Scientist: An aspartate stands out in this site, a charge on a strand amid leucines and a valine. The target is a bacterial toxin: MKPFHWNPTKNQQLITQRGLSFDEIVQAIAQGQLLDVIEHPNTEQYSHQKIFIVKIKDYVYLVPFVENESEIFLKTIIPSRKMKKKYLGG

The starting binder is a nanobody, numbered sequentially along its chain: QVQLVESGGGSVQAGGSLRLSCAASGKLSSIYLLGWFRQAPGKEREGVAALATLGGNTYYADSVKGRFTVSLDNAKNTVYLQMNSLKPEDTALYYCAAGLYSLSLRFTAERYNYWGQGTQVTVSA

In silico complex, binder last:
Amino acid sequence: MKPFHWNPTKNQQLITQRGLSFDEIVQAIAQGQLLDVIEHPNTEQYSHQKIFIVKIKDYVYLVPFVENESEIFLKTIIPSRKMKKKYLGG
Amino acid sequence: QVQLVESGGGSVQAGGSLRLSCAASGKLSSIYLLGWFRQAPGKEREGVAALATLGGNTYYADSVKGRFTVSLDNAKNTVYLQMNSLKPEDTALYYCAAGLYSLSLRFTAERYNYWGQGTQVTVSA
Repeated sequence: MKPFHWNPTKNQQLITQRGLSFDEIVQAIAQGQLLDVIEHPNTEQYSHQKIFIVKIKDYVYLVPFVENESEIFLKTIIPSRKMKKKYLGG
Repeated sequence: QVQLVESGGGSVQAGGSLRLSCAASGKLSSIYLLGWFRQAPGKEREGVAALATLGGNTYYADSVKGRFTVSLDNAKNTVYLQMNSLKPEDTALYYCAAGLYSLSLRFTAERYNYWGQGTQVTVSA
């Protein structure tokens, strides 16, 4: 399994602004809370990005990432009401 | 490229067991879904079992729940399908498949990117 990496400054911003870190995303994935892996819907602006759909507690987050043979690089964490409805029913 | 090679098929009487293996090789680092499908003569290919490579969740078609178990040996890059309490209706060509996306579409064959050649399972009454 490839290691996860991220920008440490972005991680701190997410902790400060949303109370959520990339470490918590990785832990949720390891605990079986990965709901889907999808292609980024905006391929013009975000080509070659995939998105993890992750459940934490009762909410759903989009985690855009890029990857190569050696690593997975997490870009950000976006809470999504739309994806909560789609994957958890509301 | 990813290559998948199934083995372990054969003939068995109803009530018996078989274990299928799927050896995976190539560029496996972006595979997030491993699945088993089957196709009986005159029927469409159907999903049987699937496994998420991150987190290890497993999924089963209703017709095989409680009888089949999918597992992954990461050290050998080998997916297994343990089939117990086999019935004549389990007779089919069984395929291993690997996907880059779409855990929610785990039994939709078109969402898998790589396929093995299949191994035959025949269950006699």

How does it meet that aspartate?

Colleague: Its CDR3 loop hydrogen-bonds to it, the target's Asp36, while CDR1 and CDR2 touch neighbouring surfaces. All structures and binding effects here are computed, and none is measured.

Scientist: Take binder Ile31 to Tyr, in CDR1. The isoleucine has no steady contact with the target. What's that likely to do to binding?

Colleague: Likely diminish it. The tyrosine finds no steady partner either, and binder Ser29 and Ser30 lose their hydrogen bonds to target Lys2 and Glu67. The ring may unsettle the loop in this pose. The starting design stays the baseline, our best so far.

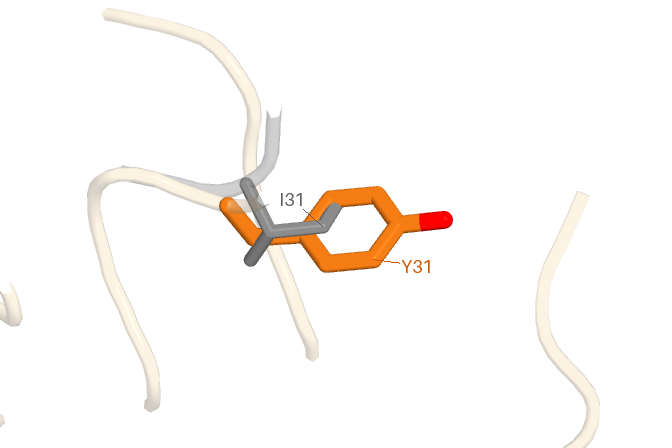
Ile31 to Tyr, with the old side chain gray and the new one orange; target residues, blue in these close-ups, are too distant to appear here. The close-ups each come from a single predicted structure, whose polar contacts are dashed; the text goes by what most predictions agree on, which may be fewer bonds.

Scientist: Next door, binder Tyr32 rests against target Val37, Phe65 and Glu67, and hydrogen-bonds to that glutamate. Is complex formation favoured or disfavoured by Tyr32 to Ile?

Colleague: Strongly disfavoured, by prediction, and the variant cannot be placed reliably on the target. Isoleucine is hydrophobic too, but probably lacks the reach and hydroxyl that this mixed patch suits.

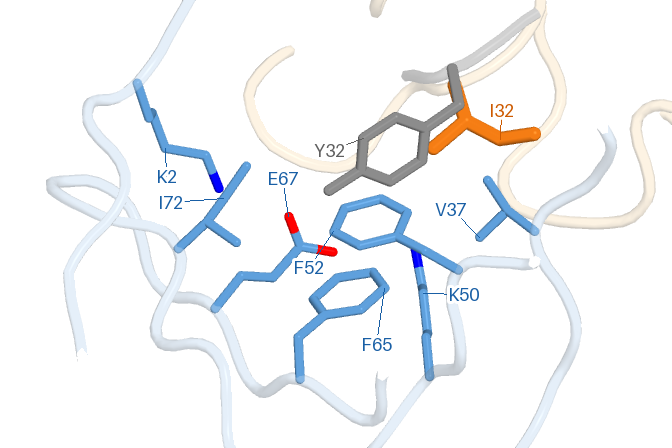
Tyr32 to Ile, with target residues including Val37, Phe65 and Glu67.

Scientist: In CDR3, Ser104 hydrogen-bonds to target Asp36. What impact does Ser104 to Asn have on binding strength?

Colleague: Predicted strength is essentially unaffected. The asparagine bonds to Asp36 through its backbone and touches target Tyr87. One polar link seems to stand in for another, and the baseline keeps serine.

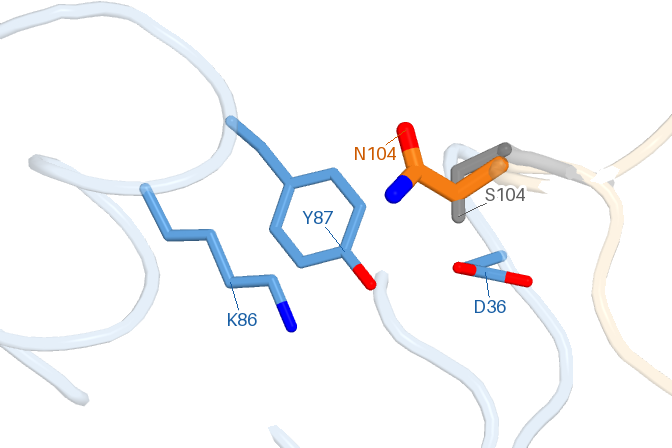
Ser104 to Asn, with target Asp36, Lys86 and Tyr87.

Scientist: Gly55, in CDR2, only grazes target Ile29, Ala30 and Gly32. Is the Gly55 to Arg variant worse at binding than the baseline?

Colleague: Yes, it is predicted to be worse. Arginine reaches target Met1 and Ala30, and binder Tyr32 and Leu100 gain contacts. However, binder Ser30 and Asn57 lose hydrogen bonds to target Glu67 and the Gly32 backbone. A long, charged side chain probably fits this nonpolar spot poorly, so glycine stays.

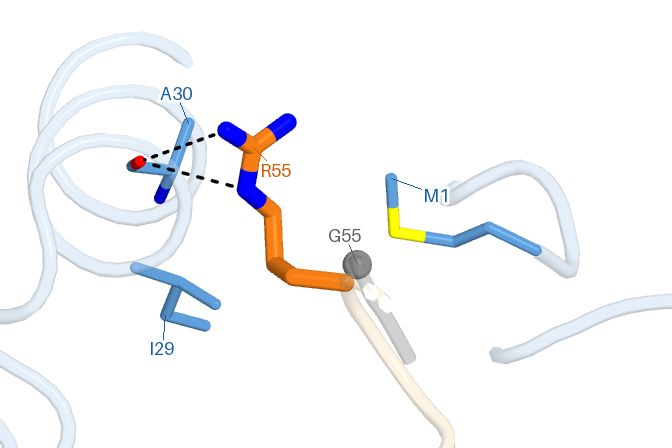
Gly55 to Arg, with the old binder laid onto the new pose, beside target Met1, Ile29 and Ala30.

Scientist: Tyr101, in CDR3, lies against target Ile38, Glu39 and Lys50. Is the Tyr101 to Pro variant a stronger binder?

Colleague: No, it's predicted to be far weaker, with no dependable bound arrangement. Proline restricts the backbone, which may disturb the main-chain pairing of neighbouring binder Ser102 with target Val37.

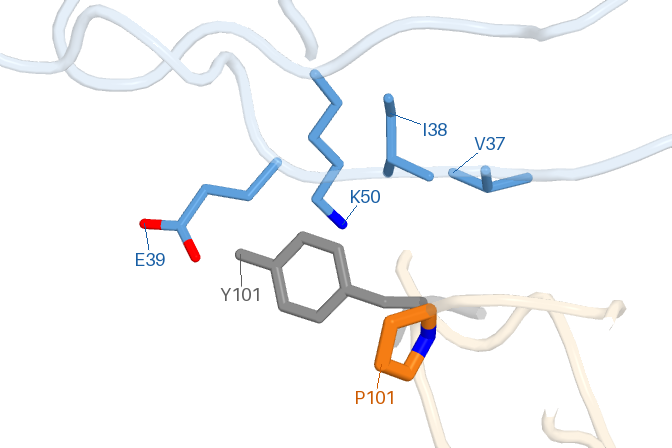
Tyr101 to Pro, with the variant laid onto the earlier pose, beside target Val37, Ile38, Glu39 and Lys50.

Scientist: Leu103, in the same loop, covers target Leu34 through Val37, and its backbone bonds to Asp36. What's Leu103 to Gly likely to do?

Colleague: Likely diminish binding sharply; no convincing complex emerges. Glycine removes the hydrophobic cover and loosens the backbone, and either could be responsible. The baseline is unchanged.

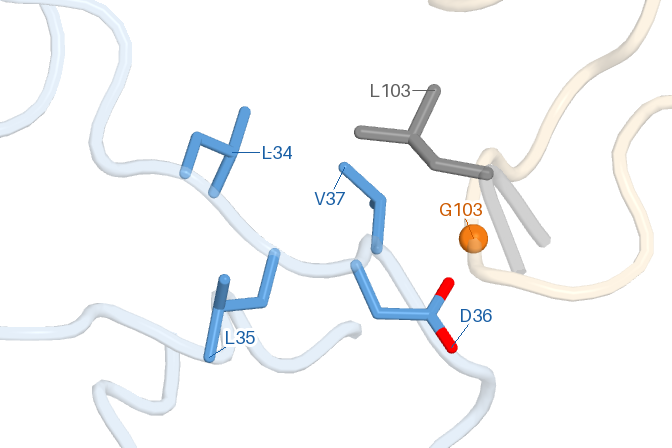
Leu103 to Gly, with target Leu34, Leu35, Asp36 and Val37.

Scientist: Back in CDR1, Ser30 hydrogen-bonds to target Glu67. Does Ser30 to Asp favour or disfavour the complex?

Colleague: It disfavours it in the predictions. The aspartate forms a salt bridge with target Lys50, which binder Tyr32 now touches too. But the Glu67 bond goes, as does binder Ser29's bond to target Lys2. A negative charge is presumably a poor neighbour for Glu67, so serine remains.

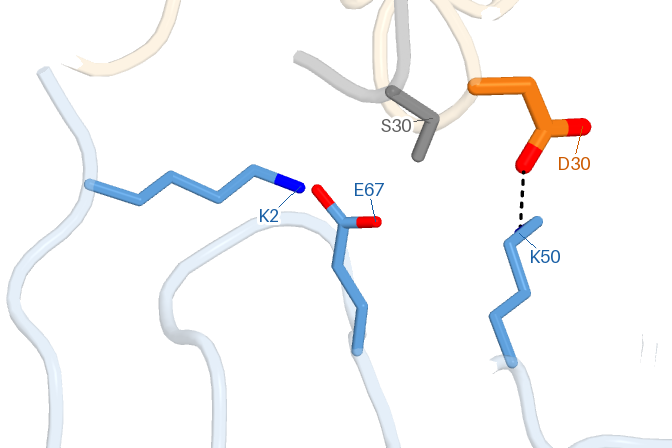
Ser30 to Asp, with target Lys2, Lys50 and Glu67.

Scientist: And the impact of Tyr101 to Glu, replacing the ring beside target Ile38, Glu39 and Lys50?

Colleague: Computed binding strength is about the same. The glutamate touches target Val37 and bonds to the Glu39 backbone, though it sits close to that residue's like charge. Gains and losses may cancel, and the ring seems dispensable in this pose. The baseline still has tyrosine.

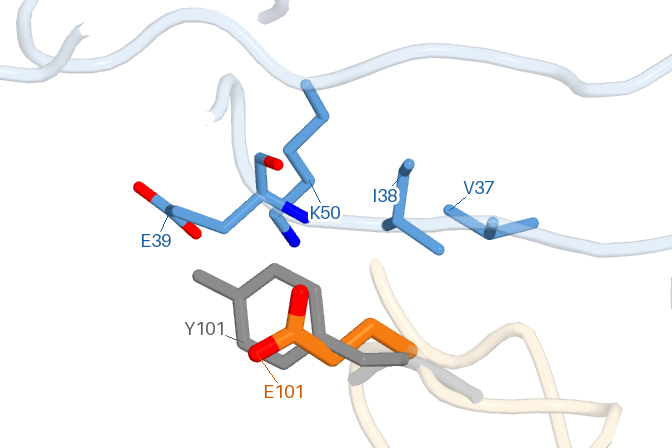
Tyr101 to Glu, with target Val37, Ile38, Glu39 and Lys50.

Scientist: CDR1's Ser29 touches target Lys2 and Glu69, with a backbone hydrogen bond to the lysine. Is Ser29 to Pro worse than the baseline?

Colleague: No, it is predicted to be better, and becomes the new baseline. Proline itself just brushes target Glu67, but its neighbours rearrange. Binder Ser30 gains a backbone bond to Glu67, and Ile31 settles against target Lys50 and Phe52. Binder Tyr32 gives up its contacts with target Val37 and Phe65 and its bond to Glu67. Proline probably helps by shaping the loop.

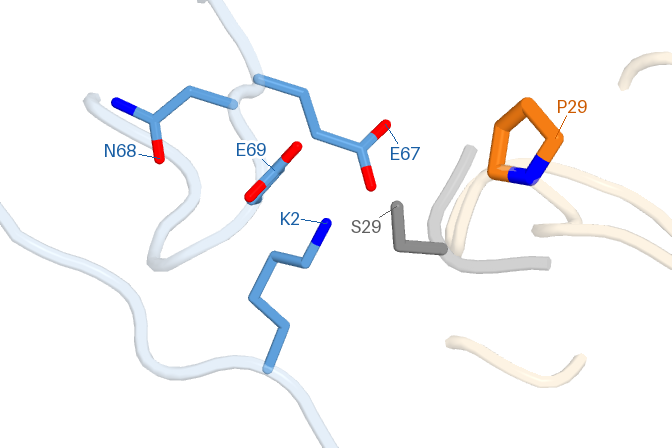
Ser29 to Pro, with target Lys2, Glu67, Asn68 and Glu69.

Scientist: In this baseline, binder Tyr101 has different partners. It lies along target Leu34 through Val37, pairs backbones with Val37 and hydrogen-bonds to the Leu34 backbone. Does Tyr101 to Phe make a stronger binder?

Colleague: No, it's expected to bind about as well. Phenylalanine keeps the packing and backbone pairing, losing only the Leu34 bond. That suggests the hydroxyl adds little. Tyrosine stays.

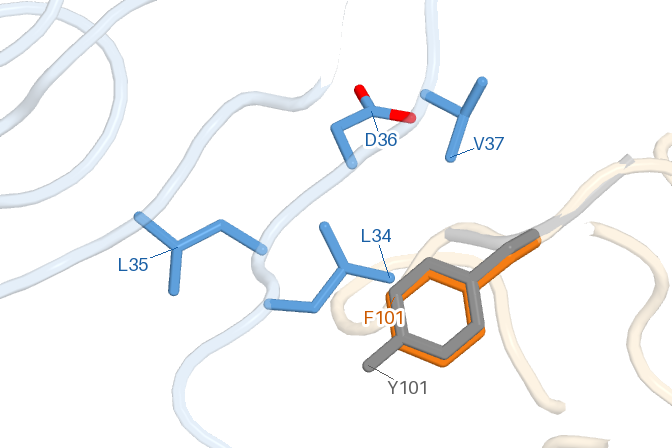
Tyr101 to Phe, with target Leu34, Leu35, Asp36 and Val37.

Scientist: Binder Gly55 now makes only glancing contact with target Met1. What's Gly55 to Val likely to do to binding?

Colleague: Likely enhance it, and this edit joins Pro29 in the baseline. Valine nestles against target Ile29, taking that contact over from binder Leu54. A compact hydrophobic group seems to suit this helix surface, although arginine was tried only on the earlier baseline.

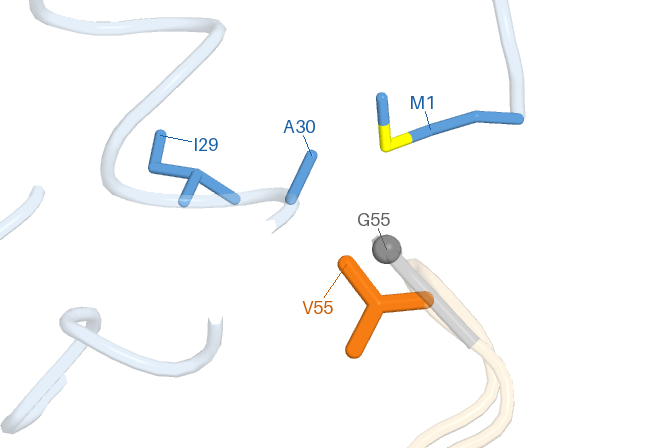
Gly55 to Val, with target Met1, Ile29 and Ala30.

Scientist: With Val55 present, Tyr101 keeps the same contacts along target Leu34 through Val37. Is the complex favoured or disfavoured by Tyr101 to Phe now?

Colleague: Neither; predicted formation is about the same. Again the Leu34 hydrogen bond disappears while the other contacts hold, supporting the idea that the ring matters more than its hydroxyl. The baseline stands.

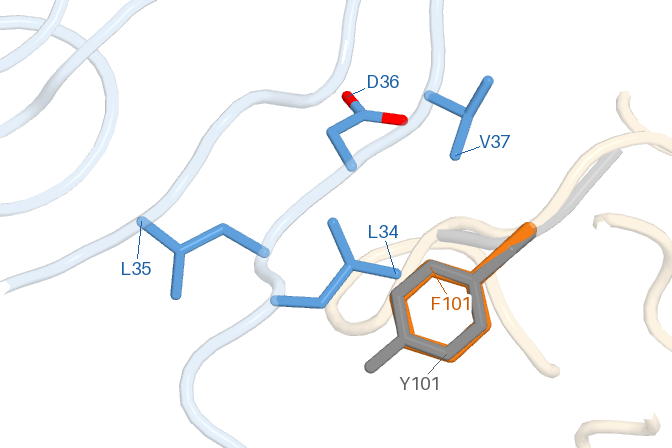
Tyr101 to Phe in the Val55 design, with target Leu34 through Val37.

Scientist: Binder Val55 leans on target Ile29. How does Val55 to Ile affect binding strength?

Colleague: It is largely unaffected in the predictions. Isoleucine meets the same Ile29, and its extra carbon apparently adds nothing useful. Valine is retained.

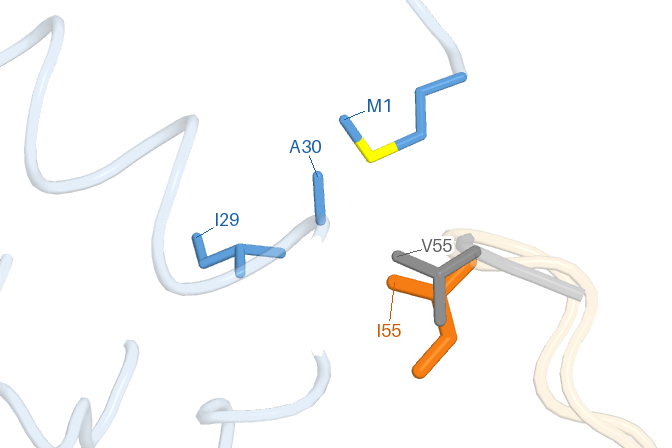
Val55 to Ile, with target Met1, Ile29 and Ala30.

Scientist: Binder Ile31 now sits against target Lys50, Phe52 and Phe65. Is Ile31 to Tyr worse than this baseline?

Colleague: No, it is predicted to bind better, and it is carried forward. The tyrosine contacts target Val37, Lys50, Phe65 and Glu67, much of the patch that binder Tyr32 originally held. Binder Val55 gains target Met1, while binder Leu100 leaves Lys50. The same edit hurt when position 31 had no partner, so the rearrangement that came with Pro29 probably gives the ring somewhere to sit.

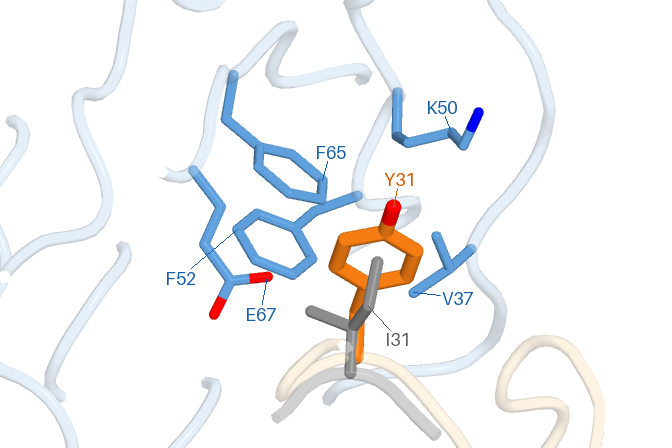
Ile31 to Tyr, with target Val37, Lys50, Phe52, Phe65 and Glu67.

Scientist: Binder Tyr101 still lies along target Leu34 through Val37, with both hydrogen bonds. Is Tyr101 to Val a stronger binder?

Colleague: No, it's computed to be much weaker, and its position on the target is uncertain. Valine generally suits strand-like backbones, but is probably too short to cover what the ring does.

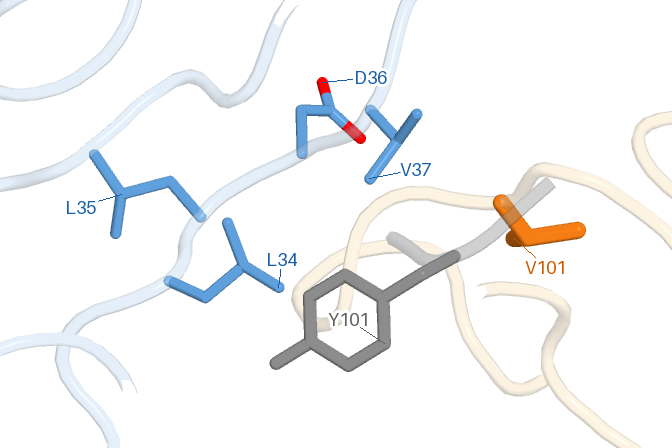
Tyr101 to Val, with the variant laid onto the earlier pose, beside target Leu34 through Val37.

Scientist: What about Tyr101 to Thr, replacing that same ring along the target strand?

Colleague: It likely diminishes binding severely, again without a reliable pose. Threonine has a hydroxyl but is as short as valine. With phenylalanine tolerated, this points to a need for a broad side chain in the present arrangement. Glutamate was tolerated only when position 101 had other partners. Tyrosine stays.

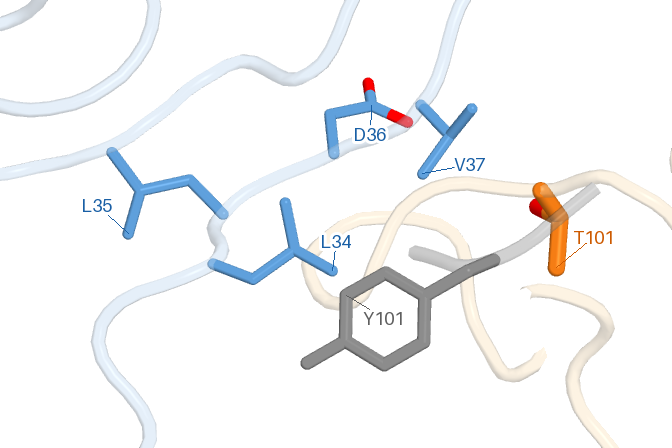
Tyr101 to Thr, with target Leu34, Leu35, Asp36 and Val37.

Scientist: Which design comes out best overall?

Colleague: The one combining Ser29 to Pro, Gly55 to Val and Ile31 to Tyr. It is predicted to bind far better than the start, with a confidently modelled interface: QVQLVESGGGSVQAGGSLRLSCAASGKLPSYYLLGWFRQAPGKEREGVAALATLVGNTYYADSVKGRFTVSLDNAKNTVYLQMNSLKPEDTALYYCAAGLYSLSLRFTAERYNYWGQGTQVTVSA

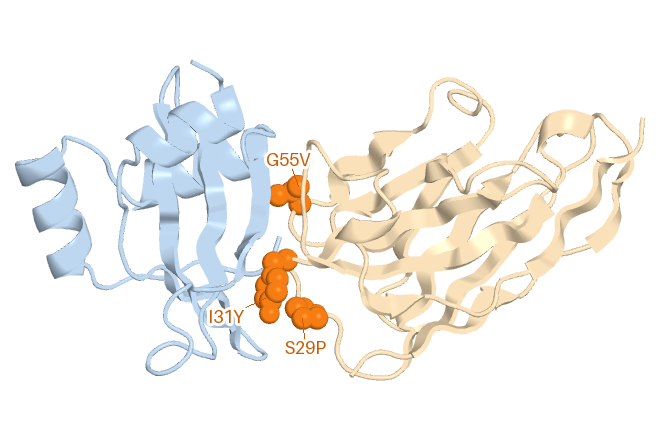
The whole final complex, with the target pale blue, the binder pale orange and the side chains that differ from the start as orange spheres.

Scientist: So what does this target want from a binder?

Colleague: The predictions favour a CDR3 running along target Leu34 through Val37, with an aromatic ring at binder position 101 and leucine at 103, both making backbone pairs with the target. Binder Ser102 hydrogen-bonds to target Asp36, and binder Arg111 forms a salt bridge with it, though neither was varied.

In CDR1 they favour proline at 29, serine at 30 bonding to target Glu67 and, in that setting, tyrosine at 31 over target Val37, Lys50 and Phe65. In CDR2, valine or isoleucine at 55 suits target Ile29, beside binder Leu54 on target Met1, Phe4 and Phe52.

They argue against proline, valine or threonine at 101, glycine at 103 and, at least in the starting pose, aspartate at 30, isoleucine at 32 and arginine at 55. Judge each side chain by what it currently faces, because an edit to its neighbour can change that.